User: A lone methionine stands among the mostly small or polar residues of a site on a CsgH-like domain-containing protein from Rhizobium. That protein is the target: MVNALPPADTCKIEYQDIGGMTHLAAVLIPAKAREGSYQFQVQSTSEGGVSSNMQGGEFSAKGGHREDLSKTIVGSTPSSWAAELQVFDASGNLICRFALPEKK

The starting minibinder is: EYKARLKFDKDGFLYLEAYLKGYVIYLYLNDLEIVISFDDFEAVYEYTYDDDDTITLKIEYTDEDGKKLIVTFEYDKKKKNFNVNIFLFR

How do they meet?

Reply: The structures and binding effects here are all computed, and none is a measurement. The binder's last strand pairs with the target's strand from Val50 to Gly56. Binder Ala4, Leu16 and Phe82 rest against that methionine, Met54, while binder Lys80 forms a salt bridge with target Glu58. Each round mutates the template, the best binder so far.

User: Do Leu20 to Asn, Lys21 to Val, Val84 to Glu and Ile86 to His compromise recognition of the target?

Reply: Yes, predicted recognition suffers badly, and no reliable pose emerges. Val84 and Ile86 pair with target Met54 and Ser52, so charge or polarity there may upset the strand, though no mutation is isolated.

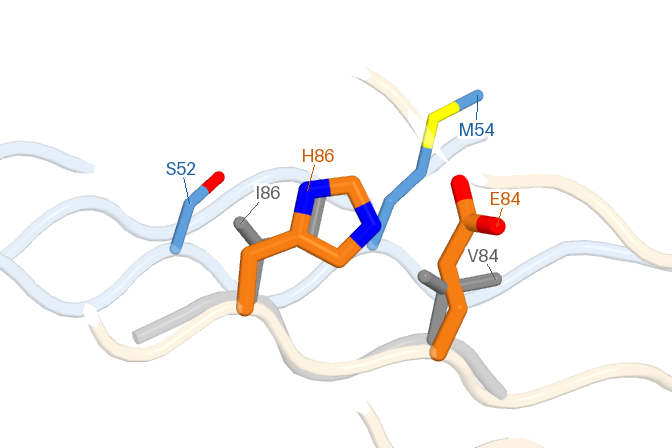
Val84 to Glu and Ile86 to His near Ser52 and Met54, with old side chains gray, new ones orange and target residues blue. These views use one predicted model apiece and draw its polar contacts as dashes; the text goes by what most predictions agree on, which may be fewer bonds.

User: Up, down or flat: binding after Lys3 to Gln and Val84 to Phe?

Reply: Flat, as predicted. Position 3 makes no steady contact, and Phe84 keeps valine's backbone hydrogen bonds to target Asn53 and Met54, so bulk seems tolerated.

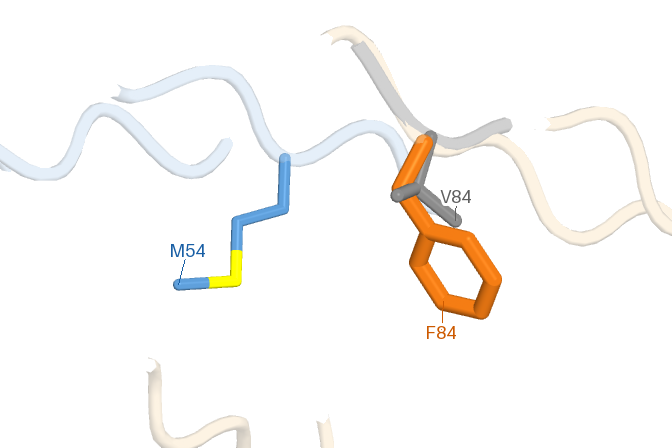
Val84 to Phe beside target Met54.

User: Tell me what Lys79 to Met and Val84 to Lys do to affinity.

Reply: They lower predicted affinity and leave the pose uncertain. Position 84 may dislike charge beside the target's greasy Met54, though losing Lys79, which has no steady contact, could also matter.

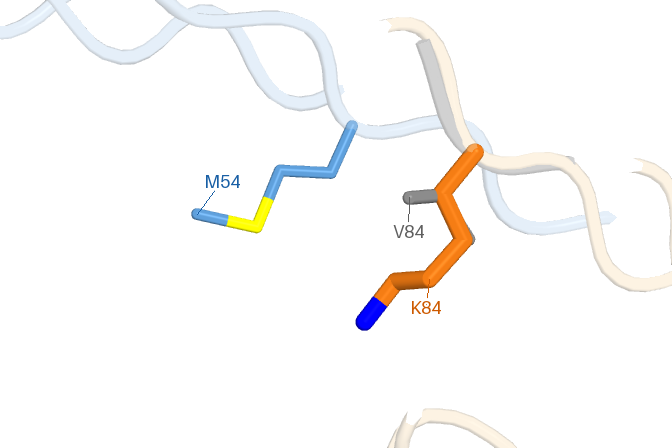
Val84 to Lys beside target Met54.

User: Do Glu1 to Gln and Lys3 to Asn improve affinity?

Reply: No, computed affinity is steady. Neither position holds the target before or after.

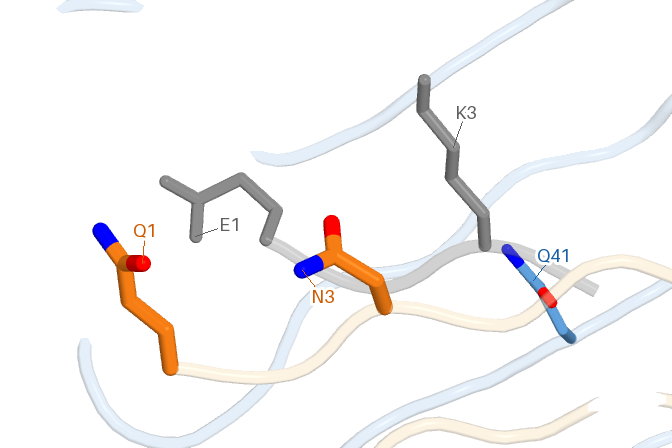
Glu1 to Gln and Lys3 to Asn near target Gln41.

User: Do Lys21 to Asp and Phe89 to Pro leave the target bound more firmly?

Reply: Yes, more firmly in the prediction, and this becomes the template. Position 21 lets go of target Val50, and Pro89, like phenylalanine, only grazes Gly48 and Gly49. Binder Asn85 loses target Asn53, but Phe87 gains Gly49 and Val50, and Arg90 reaches Gly48. The strand's end may simply sit better.

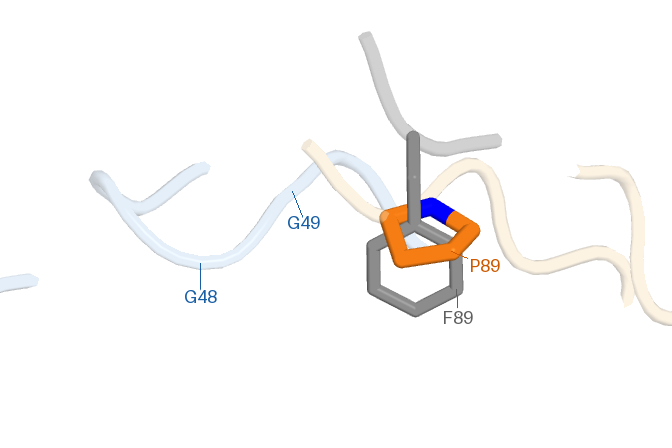
Phe89 to Pro near target Gly48 and Gly49.

User: Do Leu16 to Trp and Leu20 to Asn compromise recognition?

Reply: No, modelled recognition is unaffected. Trp16 takes over leucine's nonpolar contact with target Met54. Asn20 gives up target Ser52 and just brushes Val50, at no evident cost.

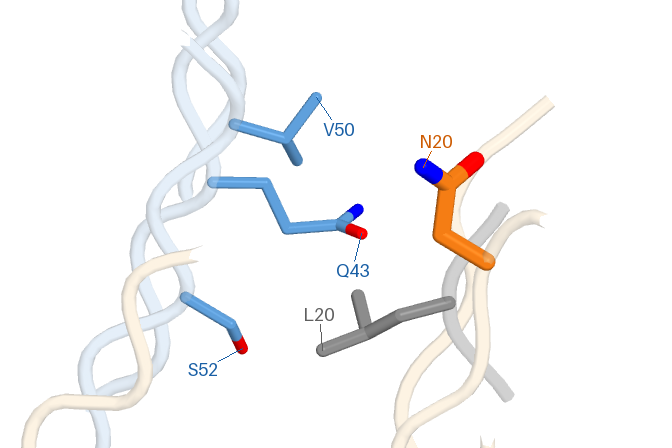
Leu20 to Asn near target Gln43, Val50 and Ser52.

User: Up, down or flat after Leu20 to Asn and Leu88 to Gln?

Reply: Predicted binding is flat. Asn20 again loses target Ser52, while Gln88 retains the backbone bond to Val50, which needs no particular side chain.

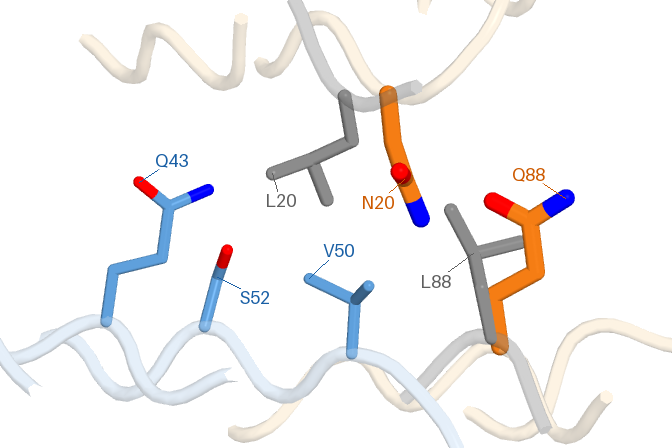
Leu88 to Gln and Leu20 to Asn near target Gln43, Val50 and Ser52.

User: What do Leu20 to Ser and Phe87 to His do to affinity?

Reply: They lower it in the model. Ser20 loses target Ser52. Phe87 lies across target Gly48 through Ser51, whereas histidine touches Gly49 and hydrogen-bonds to Gly48 and Ser51. Binder Asn85 regains Asn53, but Arg90 loses Gly48, so the new bonds may not repay a loosened strand end.

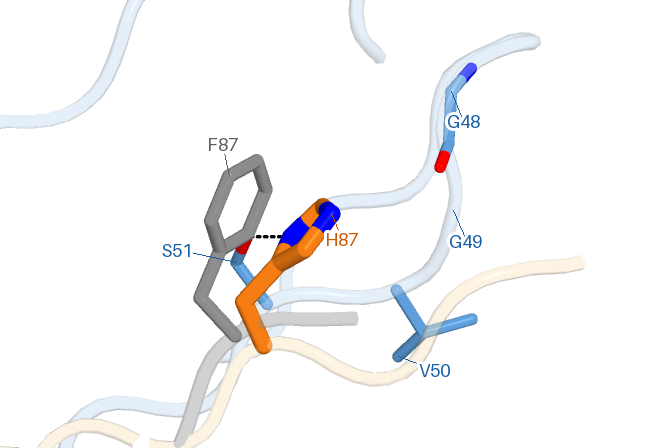
Phe87 to His against target Gly48, Gly49, Val50 and Ser51.

User: Do Leu6 to Ile and Phe87 to Glu improve affinity?

Reply: No, predicted affinity holds steady. Ile6 preserves leucine's contacts with target Gln39 and Met54. Glu87 touches only Ser51, but added packing elsewhere on Val50 and Met54 may compensate.

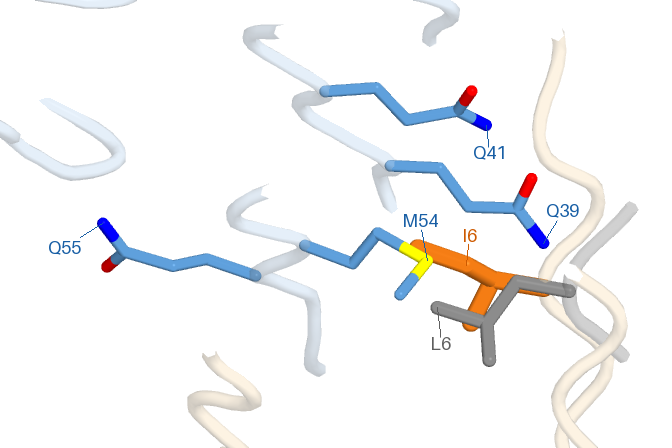
Leu6 to Ile near target Gln39, Gln41, Met54 and Gln55.

User: Is the target bound more firmly with Phe82 to Leu, Asn83 to Arg, Ile86 to Thr and Phe87 to Leu?

Reply: No, far less firmly, by prediction. Leu82 loses the ring's packing on target Met54, Gln55 and Gly56, Arg83 bonds to Gln55 instead of Asn53, and Leu87 touches only Ser51. Thr86 keeps its backbone bond. Flat rings plausibly suit these exposed glycines, but the blame cannot be divided.

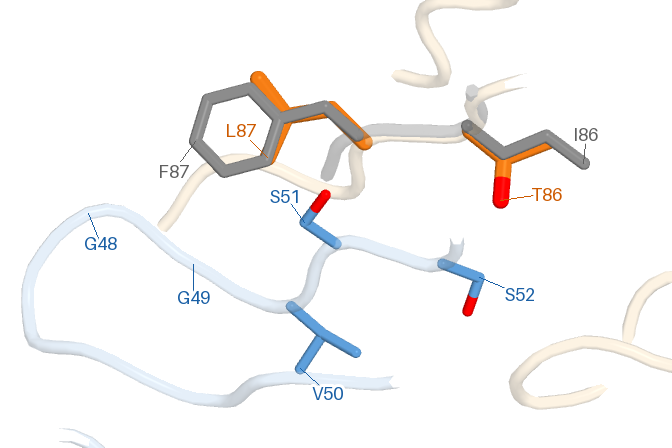
Phe87 to Leu and Ile86 to Thr along target Gly48 through Ser52.

User: Do Tyr2 to Asn, Lys3 to Tyr, Ala18 to His and Lys80 to Arg compromise recognition?

Reply: No, predicted recognition improves, and all are carried forward. Asn2 keeps target Gln43 but loses Gln41 and Ser52, and Tyr3 merely skims Gln43. His18 supplies a hydrogen bond to Ser52, as Tyr2 does in the old template, and Arg80 preserves the Glu58 salt bridge. Histidine may suit that serine's hydroxyl, though its share is unknown.

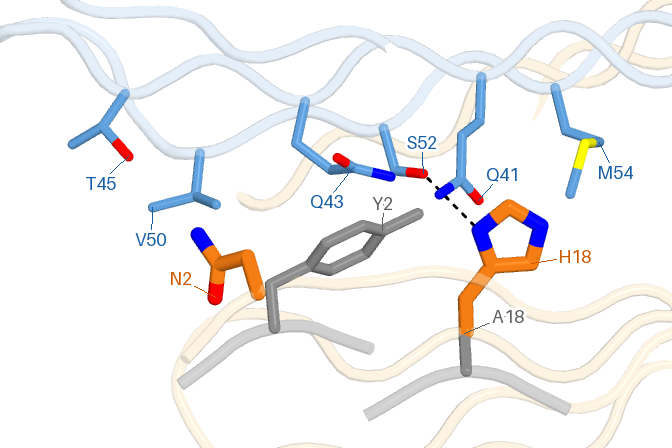
Tyr2 to Asn and Ala18 to His near target Gln41, Gln43, Ser52 and Met54.

User: Up, down or flat after Leu6 to Met and Leu69 to Ile?

Reply: Flat, the model suggests. Met6 touches target Gln39 and Met54 as leucine does, and position 69 stays out of contact.

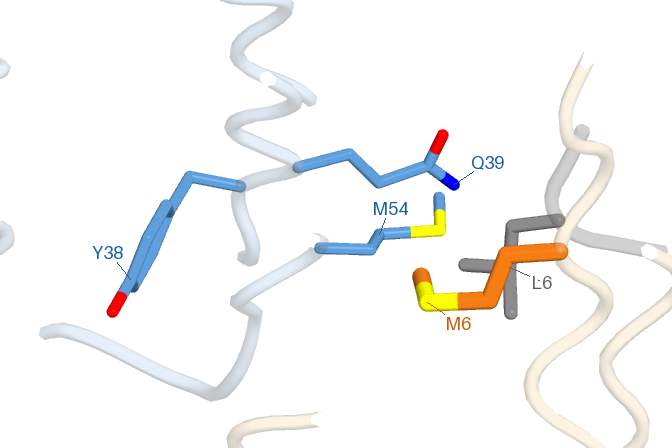
Leu6 to Met near target Tyr38, Gln39 and Met54.

User: Tell me what Ala4 to Gln, Leu6 to Val, Ile86 to Leu and Leu88 to Ala do to affinity.

Reply: They leave predicted affinity about the same. Gln4 turns alanine's faint contacts into a hydrogen bond with target Ser52 and packing on Met54. Val6 keeps Gln39 and Met54, and positions 86 and 88 keep their backbone bonds.

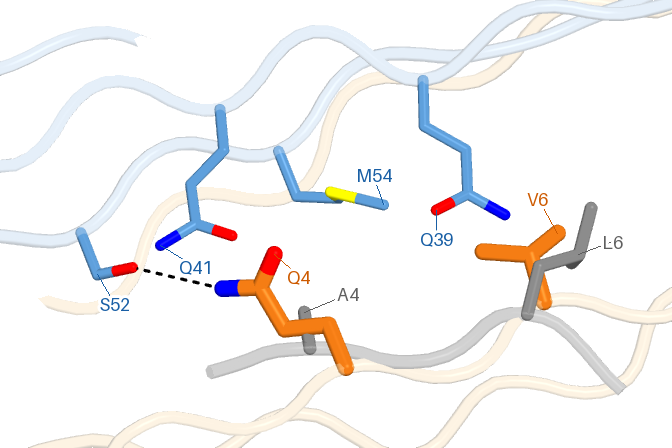
Ala4 to Gln and Leu6 to Val near target Gln39, Gln41, Ser52 and Met54, with the old binder laid onto the new pose.

User: Do Leu32 to Asp and Val84 to Ser improve affinity?

Reply: Yes, predicted affinity improves greatly, giving a new template. Loop position 32 has no steady contact either way. Ser84 keeps the backbone bond to target Met54 but loses the one to Asn53. Binder Ala4 now bonds to Gln41 and packs on Met54, and His18 meets Asn53. A small, neutral serine may let these residues settle closer, although Asp32 could help indirectly.

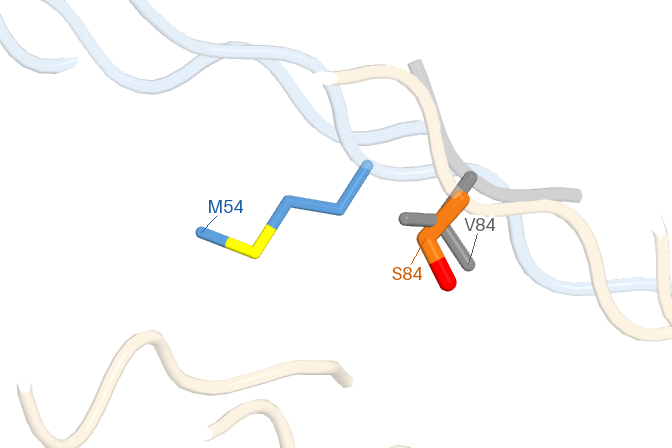
Val84 to Ser beside target Met54.

User: Do Ile86 to Val and Arg90 to Asp leave the target bound more firmly?

Reply: No, just as firmly in the prediction. Their backbone bonds to target Ser52 and Gly48 persist, and Asp90's extra packing on Gly48 and Gly49 brings no clear gain.

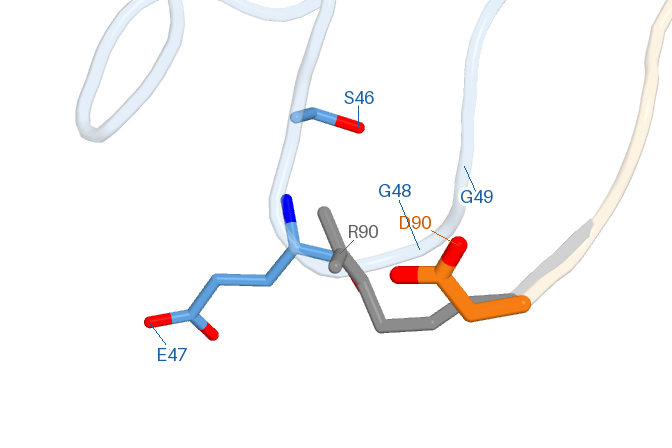
Arg90 to Asp near target Ser46, Glu47, Gly48 and Gly49.

User: Do Lys79 to Phe and Ile86 to Leu compromise recognition?

Reply: Yes, severely in the model. Phe79 loses lysine's faint contact with target Glu58, Leu86 still pairs with Ser52, and binder Asp21 and Leu88 stop packing on Val50. Leu86 is tolerated in an earlier round, which casts suspicion on Phe79, but the contacts hardly explain so large a drop.

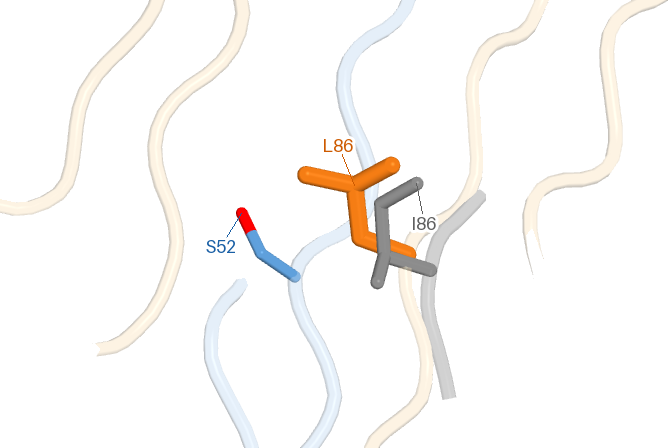
Ile86 to Leu beside target Ser52.

User: Up, down or flat after Ala4 to Gly and His18 to Phe?

Reply: Predicted binding is sharply down. Gly4 keeps the backbone bond to target Gln41 but has no methyl to rest on Met54. Phe18 touches Ser52 and Met54, yet cannot replace histidine's hydrogen bond, and binder Asn85 loses its bond to Asn53. Either mutation could be responsible.

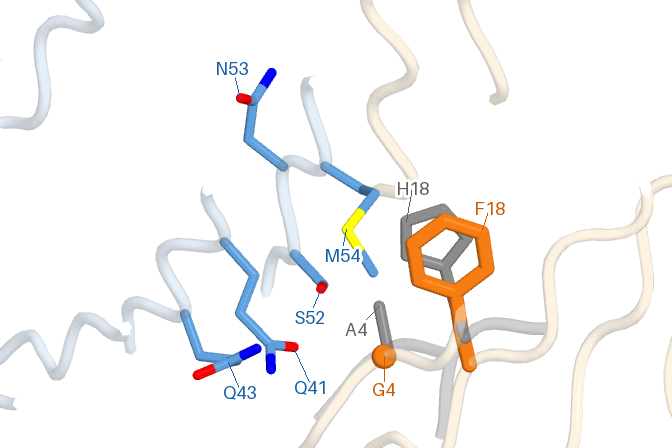
Ala4 to Gly and His18 to Phe near target Gln41, Ser52, Asn53 and Met54.

User: What do Lys79 to Pro and Leu88 to Phe do to affinity?

Reply: They lower predicted affinity greatly, with no dependable pose. Proline may distort the loop beside target Glu58, or phenylalanine may crowd Val50, where leucine packs.

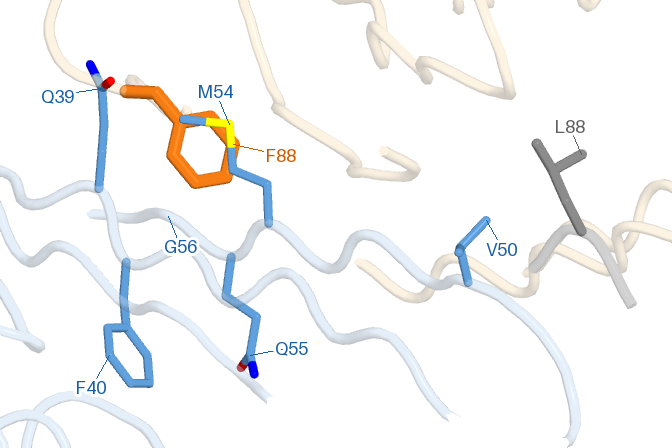
Leu88 to Phe near target Val50, with the variant laid onto the template's pose.

User: Do Leu20 to Ile and Pro89 to Asn improve affinity?

Reply: No, computed affinity is steady. Ile20 keeps target Val50 but loses Ser51 and Ser52, and binder Leu88 stops packing on Val50. Asn89 grazes Gly48 and Gly49 much as proline does.

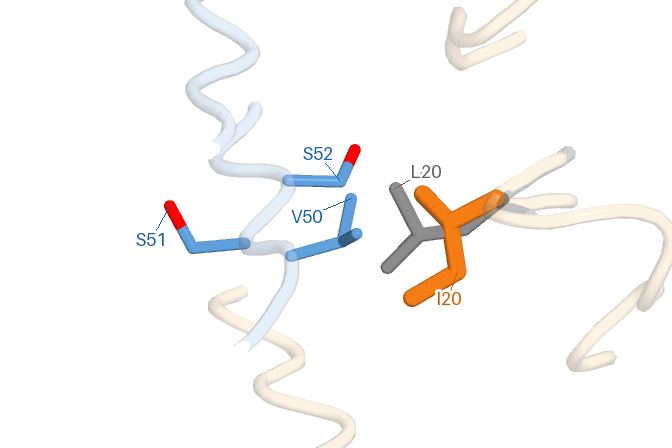
Leu20 to Ile near target Val50, Ser51 and Ser52.

User: Which design comes out best, and what does this target want?

Reply: The template that gains Asp32 and Ser84 is best, with a confident modelled interface and far better predicted binding than the start: ENYARLKFDKDGFLYLEHYLDGYVIYLYLNDDEIVISFDDFEAVYEYTYDDDDTITLKIEYTDEDGKKLIVTFEYDKKKRNFNSNIFLPR

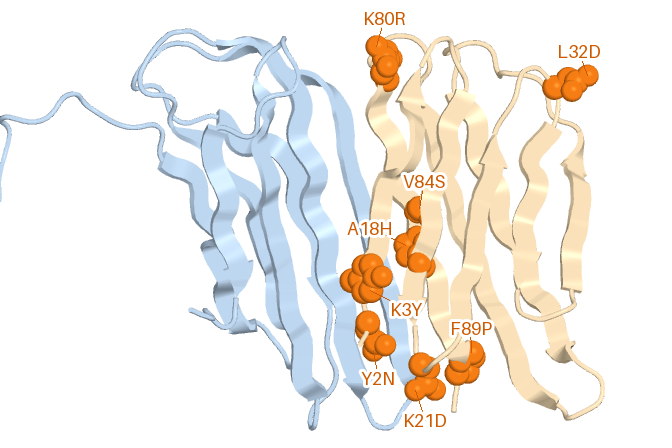
The final complex, with the target pale blue, the binder pale orange and side chains that differ from the start as orange spheres.

The predictions favor a binder strand whose positions 82, 84, 86, 88 and 90 pair through the backbone with target Gly56, Met54, Ser52, Val50 and Gly48. Along it, they favor Phe82 over Gly56, a small neutral residue at 84 and an aliphatic one at 86. Phe87 covers the target's glycine turn, although glutamate is tolerated in one combination. Around the strand, they favor His18 and Asn83 bonding to target Ser52 and Asn53, a side chain at 4 that reaches Met54, a nonpolar one at 6 by Gln39, and a positive charge at 80 facing Glu58.

The predictions argue against charge at 84, replacing Lys79, exchanging both strand phenylalanines for leucine, and combining Gly4 with Phe18. Every round changes several residues, so each preference remains an inference.